Client: Which surface of this Erwinia oxidoreductase does my 68-residue minibinder cover?

Target sequence: MTKLIFILLIALPSWVLANNDSFTLINNNQTFQVTTADLESFPSHDIKTSTNFTPACNFSGALVSDFVRKYNIDTNSKFKIFALDDYSYTVPVNELIKYHALLAYKKDNKYMEIASLGPFATIFPKDDVPELQNLDIDAKTVWMIKSIEVEK

Starting binder sequence: SKKELAFKLIELIKEMRKAKEKGESIEEIKEEFQKVFKELLEVGKDPRLSKFFRFSLERNGLDVELPQ

The two are predicted to dock like this:
Amino acid sequence: MTKLIFILLIALPSWVLANNDSFTLINNNQTFQVTTADLESFPSHDIKTSTNFTPACNFSGALVSDFVRKYNIDTNSKFKIFALDDYSYTVPVNELIKYHALLAYKKDNKYMEIASLGPFATIFPKDDVPELQNLDIDAKTVWMIKSIEVEK
Amino acid sequence: SKKELAFKLIELIKEMRKAKEKGESIEEIKEEFQKVFKELLEVGKDPRLSKFFRFSLERNGLDVELPQ
């Protein structure tokens, strides 16, 4: 029946235009793909801050606190965060929560891409919180996130 | 395109890491990286991405001289 073929054709173009960026979450030997759409299902929060690679910009994303609640992540654990170049940095989950860090997917209201150091980054409110202005803040701000592994 | 060049540079960094870990020469990969990086500078007007790749080389322990 030609009606079924028509429905399939409509579906294909829509998914091609959607943002398909994702990172891998590994928790308790389970693997999840977390897409931009999955992060957008949480309330969106903004942080206006400068970074070591950008002037002051407005970053939008999901609070790490909301993310860990959804995925039942132990707040006493650590995130080992991998970038696309296979570099990793490990940060305590409680620290990300304490400072209201974001899993950011937008900068200045545009979806982040690899050319803008996306698709995802951990963003802290560096400019608004004096104790974050230390030598470690640049390492904690992981750009081009590929995966997050939960470690005890 | 800037996106394509960025992906190429990322892959070259990963290749250099793997070669170095195996005790293999990185010189051919390094030369290709330098070529692609020069193309990035010619395309990009925002130094953010080039600054990131200098940082990426350093944090991966790769000694690659790059133009300014």
């Amino acid at each position: 029946m030609t009606k079924l073929i028509f429905i399939l054709l409509i579906a294909l173009p829509s998914w091609v235009l959607a943002n398909n960026d994702s990172f891998t979450l590994i928790n308790n030997n389970q693997t999840f793909q977390v897409t931009t759409a999955d992060l957008e299902s949480f309330p969106s929060h903004d942080i206006k801050t400068s970074t070591n690679f950008t002037p002051a910009c407005n970053f939008s994303g999901a609070l790490v606190s909301d993310f860990v609640r959804k995925y039942n992540i132990d707040t006493n654990s650590k995130f080992k965060i991998f970038a696309l170049d296979d570099y990793s940095y490990t940060v305590p989950v409680n620290e990300l929560i304490k400072y209201h860090a974001l899993l950011a997917y937008k900068k200045d209201n545009k979806y982040m891409e690899i050319a803008s150091l996306g698709p995802f980054a951990t963003i802290f409110p560096k400019d608004d919180v004096p104790e974050l202005q230390n030598l470690d803040i640049d390492a904690k701000t992981v750009w081009m996130i590929k995966s997050i592994e939960v470690e005890k | 395109s800037k996106k394509e060049l960025a992906f190429k540079l990322i892959e070259l960094i990963k290749e250099m890491r793997k070669a170095k870990e195996k005790g293999e020469s990185i010189e051919e990969i390094k030369e290709e990286f330098q070529k692609v990086f020069k193309e990035l500078l010619e395309v990009g007007k925002d130094p953010r991405l080039s600054k990131f790749f200098r940082f990426s080389l350093e944090r991966n322990g790769l000694d690659v001289e790059l133009p300014q």

Consultant: It covers a patch made mostly of loops. Target Phe53, Leu84, Ile114, Ala115, Leu117 and Met144 offer a hydrophobic surface, alongside the acidic Asp85 and Asp86 and their neighbour Tyr87. The binder meets this patch with helices 1 and 3. All the structures and binding effects I describe come from computation rather than experiment.

Client: What does A6E+F7L+R59Q do to the starting design?

Consultant: It is predicted to be very harmful. In the starting binder, Ala6 and Phe7 of helix 1 rest against target Ile114, while Arg59 of helix 3 forms a salt bridge with target Asp85 and lies against Tyr87. The variant cannot be placed reliably, so its contacts are unknown. Removing a positive charge near an aspartate or adding a negative one near an isoleucine could each hurt.

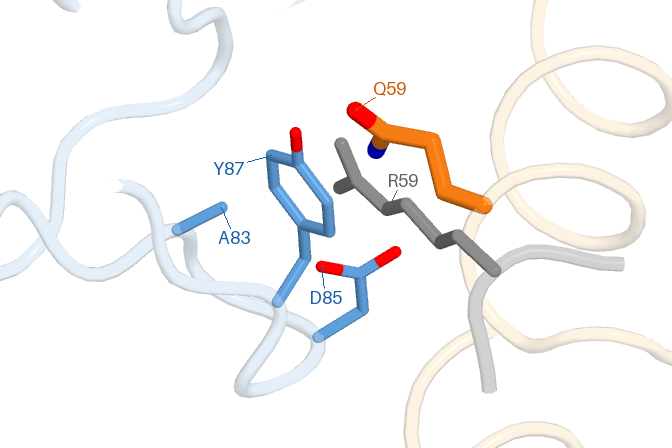
R59Q near target Ala83, Asp85 and Tyr87, with the old side chain gray, the new one orange and target residues blue. Each close-up shows one of several predicted models, with close polar atoms joined by dashes; the text goes by what most predictions agree on, which may be fewer bonds.

Client: What about K14R+R48D+F52V?

Consultant: That combination is predicted to be harmless but no gain, so the starting design stays. On helix 1, Arg14 lies against target Asp85 and Asp86 as the lysine does, though close to the like charge of target Lys146. On helix 3, Asp48 gives up the arginine's contacts with target Phe53, Ser116 and Leu117 and only grazes Ala115. Val52 keeps target Leu117 but trades Phe53 and Met144 for Ile114 and Ala115. Gains and losses may cancel.

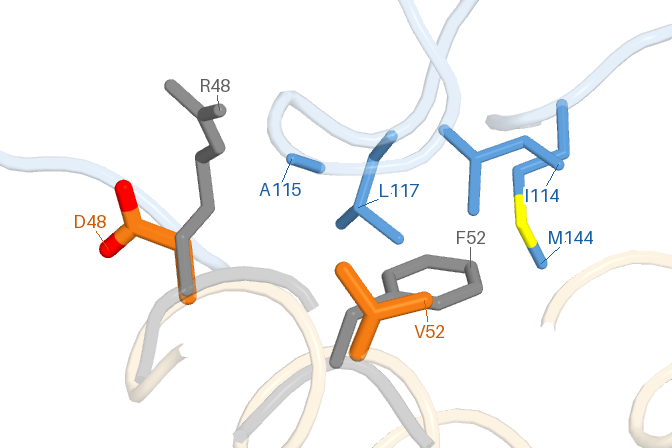
F52V and R48D, with the old binder laid onto the new pose, near target Ile114, Ala115, Leu117 and Met144.

Client: And R48K alone?

Consultant: The prediction is a harmless substitution with no benefit, and it is not kept. Binder Arg48 leans on target Phe53, Ser116 and Leu117, whereas lysine only skims that area. This suggests that close packing here adds little.

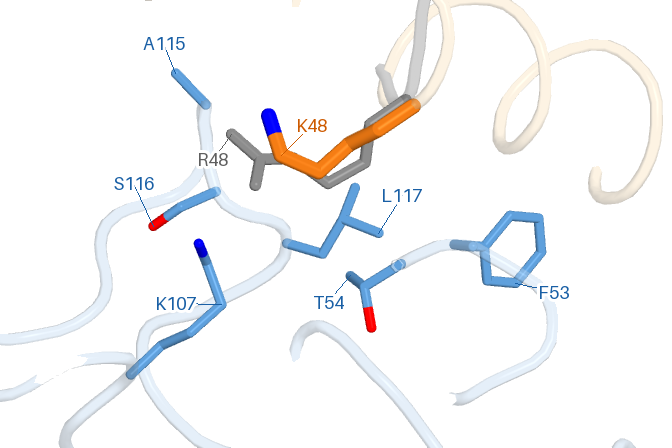
R48K beside target Phe53, Thr54, Lys107, Ala115, Ser116 and Leu117.

Client: How does L49V fare?

Consultant: It is predicted to be strongly harmful. Leu49 on binder helix 3 sits against target Ala115, which the shorter valine hardly reaches. Binder Ile10 also exchanges target Ile114 for Asp85. Valine branches close to the backbone and suits helices less well, so shape may matter here as well as hydrophobicity.

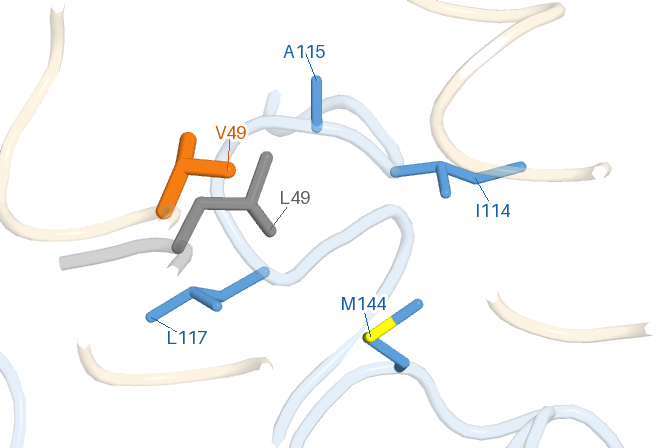
L49V among target Ile114, Ala115, Leu117 and Met144.

Client: What happens with K3R+R59K+N60K?

Consultant: This variant is predicted to be very harmful, and no dependable bound arrangement emerges. Originally, binder Lys3 touches target Ile114, while binder Arg59 and Asn60 converge on target Asp85 with a salt bridge and a hydrogen bond. Lysines supply positive charge but may miss the geometry that carboxylate needs, although no single substitution can be blamed.

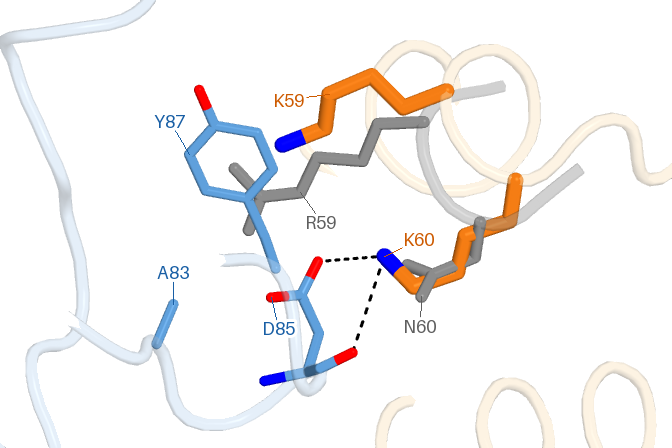
R59K and N60K near target Ala83, Asp85 and Tyr87.

Client: What does K3F do?

Consultant: A very harmful effect is predicted. Near the start of binder helix 1, phenylalanine contacts target Ile114 as lysine does, while binder Ile10 moves from target Ile114 to Asp85. The same shift accompanies L49V and may signal a poorer seating of the helix, but the contacts at position 3 do not explain the loss.

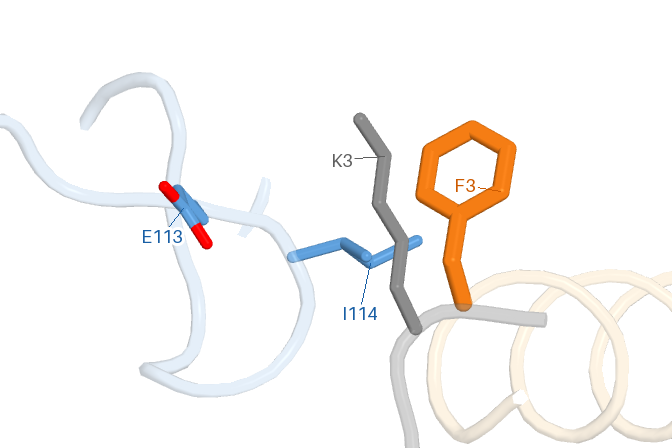
K3F beside target Glu113 and Ile114.

Client: How about R17K?

Consultant: It is predicted to be helpful, and this variant becomes the best design so far. On binder helix 1, lysine keeps the arginine's hydrogen bonds to the backbone of target Asp85 and Asp86, fitting for a donor facing carbonyl oxygens. It no longer presses against Asp86, and binder Ala6 loses its packing with target Ile114. These contacts give no clear reason for the gain.

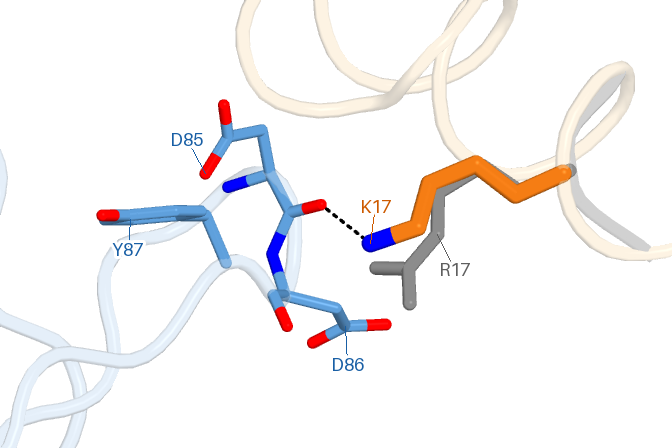
R17K near target Asp85, Asp86 and Tyr87.

Client: With Lys17 carried forward, what does F7D do?

Consultant: That substitution is predicted to be harmful. Binder Phe7 now only brushes target Ile114, as does the aspartate, and binder Ile10 loses contact with target Met144. A short, negatively charged side chain may be unwelcome at this hydrophobic edge, though the contacts leave the cause uncertain.

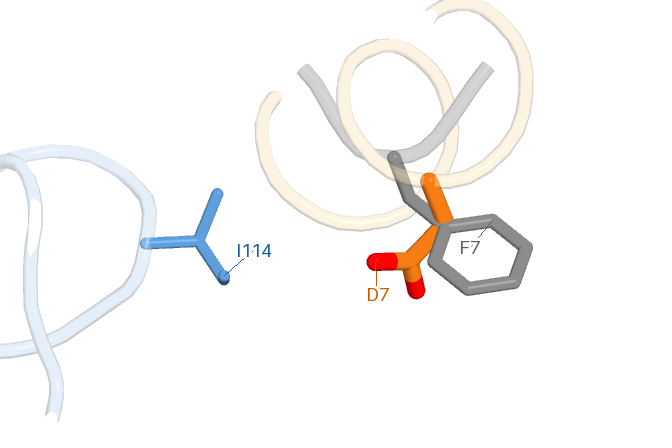
F7D beside target Ile114.

Client: And F52V by itself?

Consultant: It comes out as harmless in the prediction, without an advantage, so Phe52 stays. The binder's valine again swaps target Phe53 and Met144 for Ile114 and Ala115, retaining Leu117. The binder shifts: its Arg48 gains a salt bridge to target Glu113, and its Lys51 loses a hydrogen bond to the backbone of target Asn52. The patch seems broad enough to accommodate a smaller hydrophobic residue.

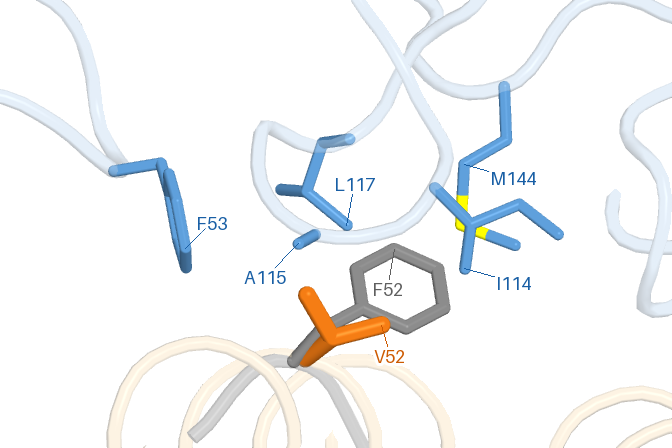
F52V, with the old binder laid onto the new pose, among target Phe53, Ile114, Ala115, Leu117 and Met144.

Client: What is the effect of V43L?

Consultant: It is predicted to be neutral and is not adopted. Position 43 lies on binder helix 2, where neither side chain makes lasting contact with the target. Binder Ile10 loses target Met144 here too, so that loss alone probably does not account for the F7D result.

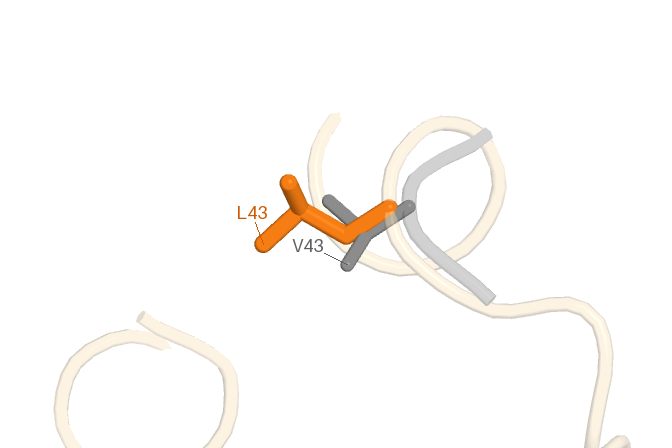
V43L, with no target residue close enough to be drawn.

Client: What about R59M?

Consultant: This one is predicted to be highly harmful. The binder's methionine still lies against target Tyr87 but cannot form the salt bridge to target Asp85. Because the packing survives and nothing else is substituted, the charge pairing is the likely reason Arg59 matters.

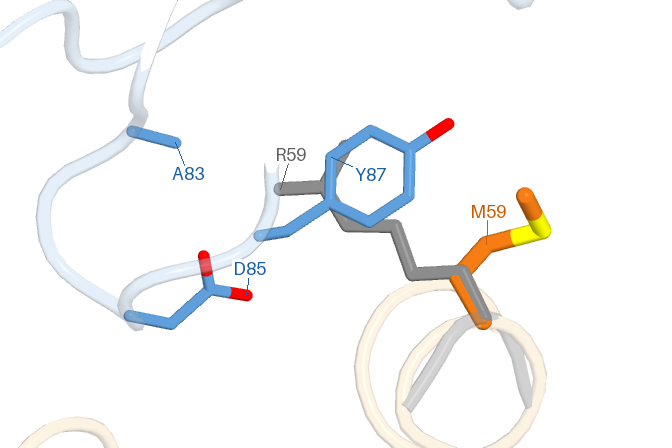
R59M near target Ala83, Asp85 and Tyr87.

Client: How does L49S+R59P+N60L turn out?

Consultant: Together they are predicted to be very harmful, leaving no trustworthy model of the complex. Serine removes the binder leucine that meets target Ala115, and neither proline nor leucine can replace the polar bonds to target Asp85. Proline may also distort binder helix 3. Any of these could contribute.

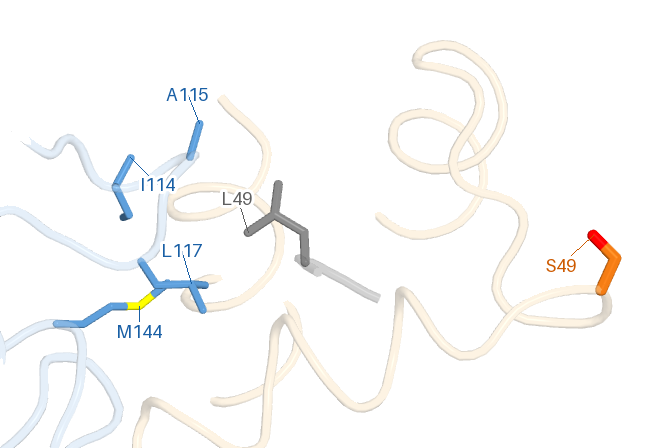
L49S, with the variant laid onto the earlier design's pose, near target Ile114, Ala115, Leu117 and Met144.

Client: What does F7R+K14R+F55M do?

Consultant: The set is predicted to be helpful, and all three join Lys17 in the best design so far. Binder Arg7 rests against target Ile114, which the phenylalanine only brushes, presumably using its long hydrocarbon stem. Binder Arg14 keeps contact with target Asp85 and Asp86 and adds a salt bridge to Asp86, despite nearby target Lys146. On helix 3, Met55 preserves the contact with target Phe53. The salt bridge is a tempting explanation, but no variant isolates it, and K14R also appears, without that bridge, in an earlier neutral combination.

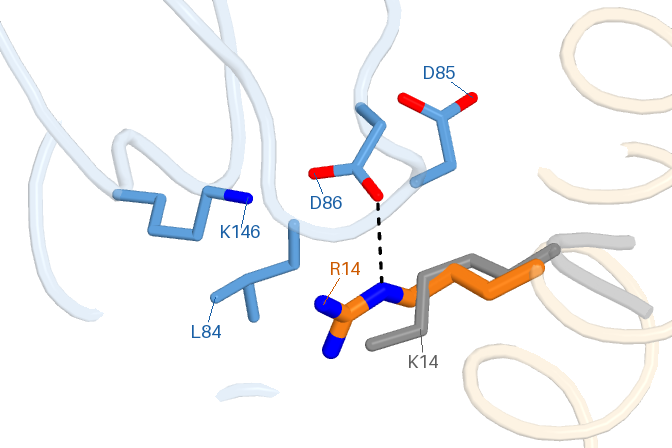
K14R beside target Leu84, Asp85, Asp86 and Lys146.

Client: From there, what about I10V+S56I+N60Q?

Consultant: It is predicted to be severely harmful. Binder Ile10 spans target Leu84, Ile114 and Met144, while valine meets just Leu84 and Asp85. On helix 3, Ile56 reaches target Leu117 and Met144 but replaces serine's hydrogen bond to Asp85 with a nonpolar contact. Binder Gln60 still bonds to that aspartate, while binder Lys17 lets go of its backbone. Thinner hydrophobic packing and a carboxylate deprived of a partner may outweigh a new salt bridge from binder Arg7 to target Asp21.

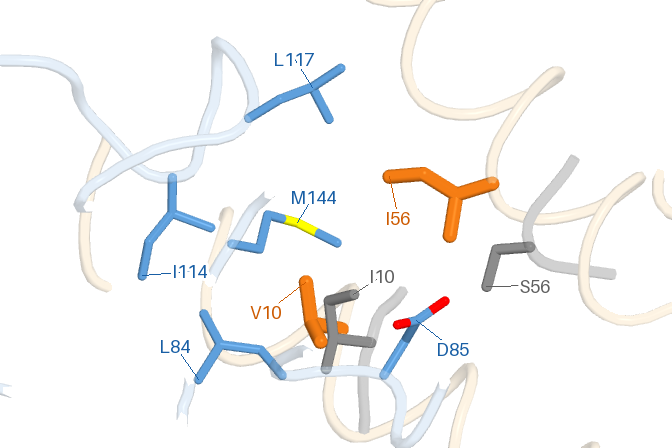
I10V and S56I among target Leu84, Asp85, Ile114, Leu117 and Met144.

Client: And R48W+L49F+M55F?

Consultant: These substitutions are predicted to be harmful as a group. Binder Arg48 now lies along target Phe53, Thr54 and Pro55 and donates a hydrogen bond to the Phe53 backbone. Tryptophan covers that loop without the bond. Binder Phe49 touches target Leu117 as well as Ala115, and binder Phe55 still meets target Phe53. The missing bond or the added bulk may be responsible, but their effects cannot be separated.

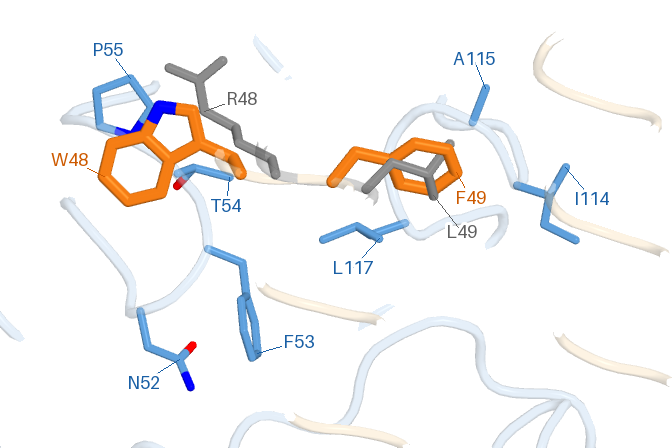
R48W and L49F near target Asn52, Phe53, Thr54, Pro55, Ile114, Ala115 and Leu117.

Client: What happens with K2M+A6I+R59M?

Consultant: The predicted effect is very harmful. On helix 1, Met2 loosens the lysine's contact with target Ala115, while Ile6 settles against target Ile114 and Ala115, where alanine makes little contact. Binder Met59 again keeps target Tyr87 and forfeits the Asp85 salt bridge. Binder Lys17 and Leu49 also lose their holds on target Asp85 and Ala115, respectively. Given its effect alone, R59M is probably sufficient to explain the result.

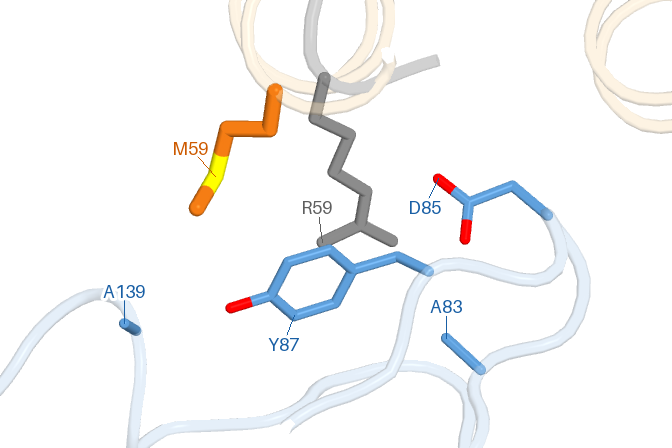
R59M beside target Ala83, Asp85, Tyr87 and Ala139.

Client: Which design is best overall?

Consultant: The one carrying F7R+K14R+R17K+F55M. Its interface is modelled with confidence and is predicted to be far better than the starting one.

Final binder sequence: SKKELARKLIELIREMKKAKEKGESIEEIKEEFQKVFKELLEVGKDPRLSKFFRMSLERNGLDVELPQ

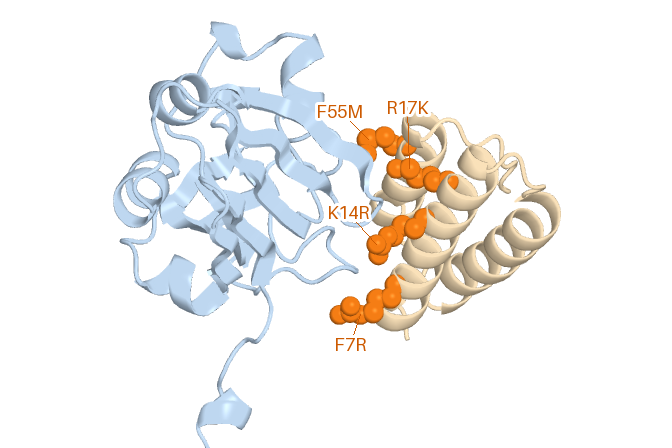
The whole final complex, with the target pale blue, the binder pale orange and side chains that differ from the start as orange spheres.

Client: So what does this target want from a binder?

Consultant: The predictions favor polar partners around target Asp85 and Asp86. Binder Arg59 has the clearest support, through its salt bridge. Ser56 and Asn60 add hydrogen bonds, Lys17 reaches the target backbone, and Arg14 pairs with target Asp86, though binder positions 14, 56 and 60 are only varied in combinations.

For the hydrophobic surface, they favor binder Leu49 against target Ala115, with nonpolar side chains at binder positions 10, 52 and 55. Position 52 accepts valine, and position 48 accepts lysine. Beside target Ile114, the preferred binder carries long, positively charged residues, Lys3 and Arg7.

They argue against removing the charge at binder position 59, shortening Leu49 to valine, or placing phenylalanine at 3 or aspartate at 7. Extra hydrophobic contact is not predicted to make up for taking a polar partner away from target Asp85.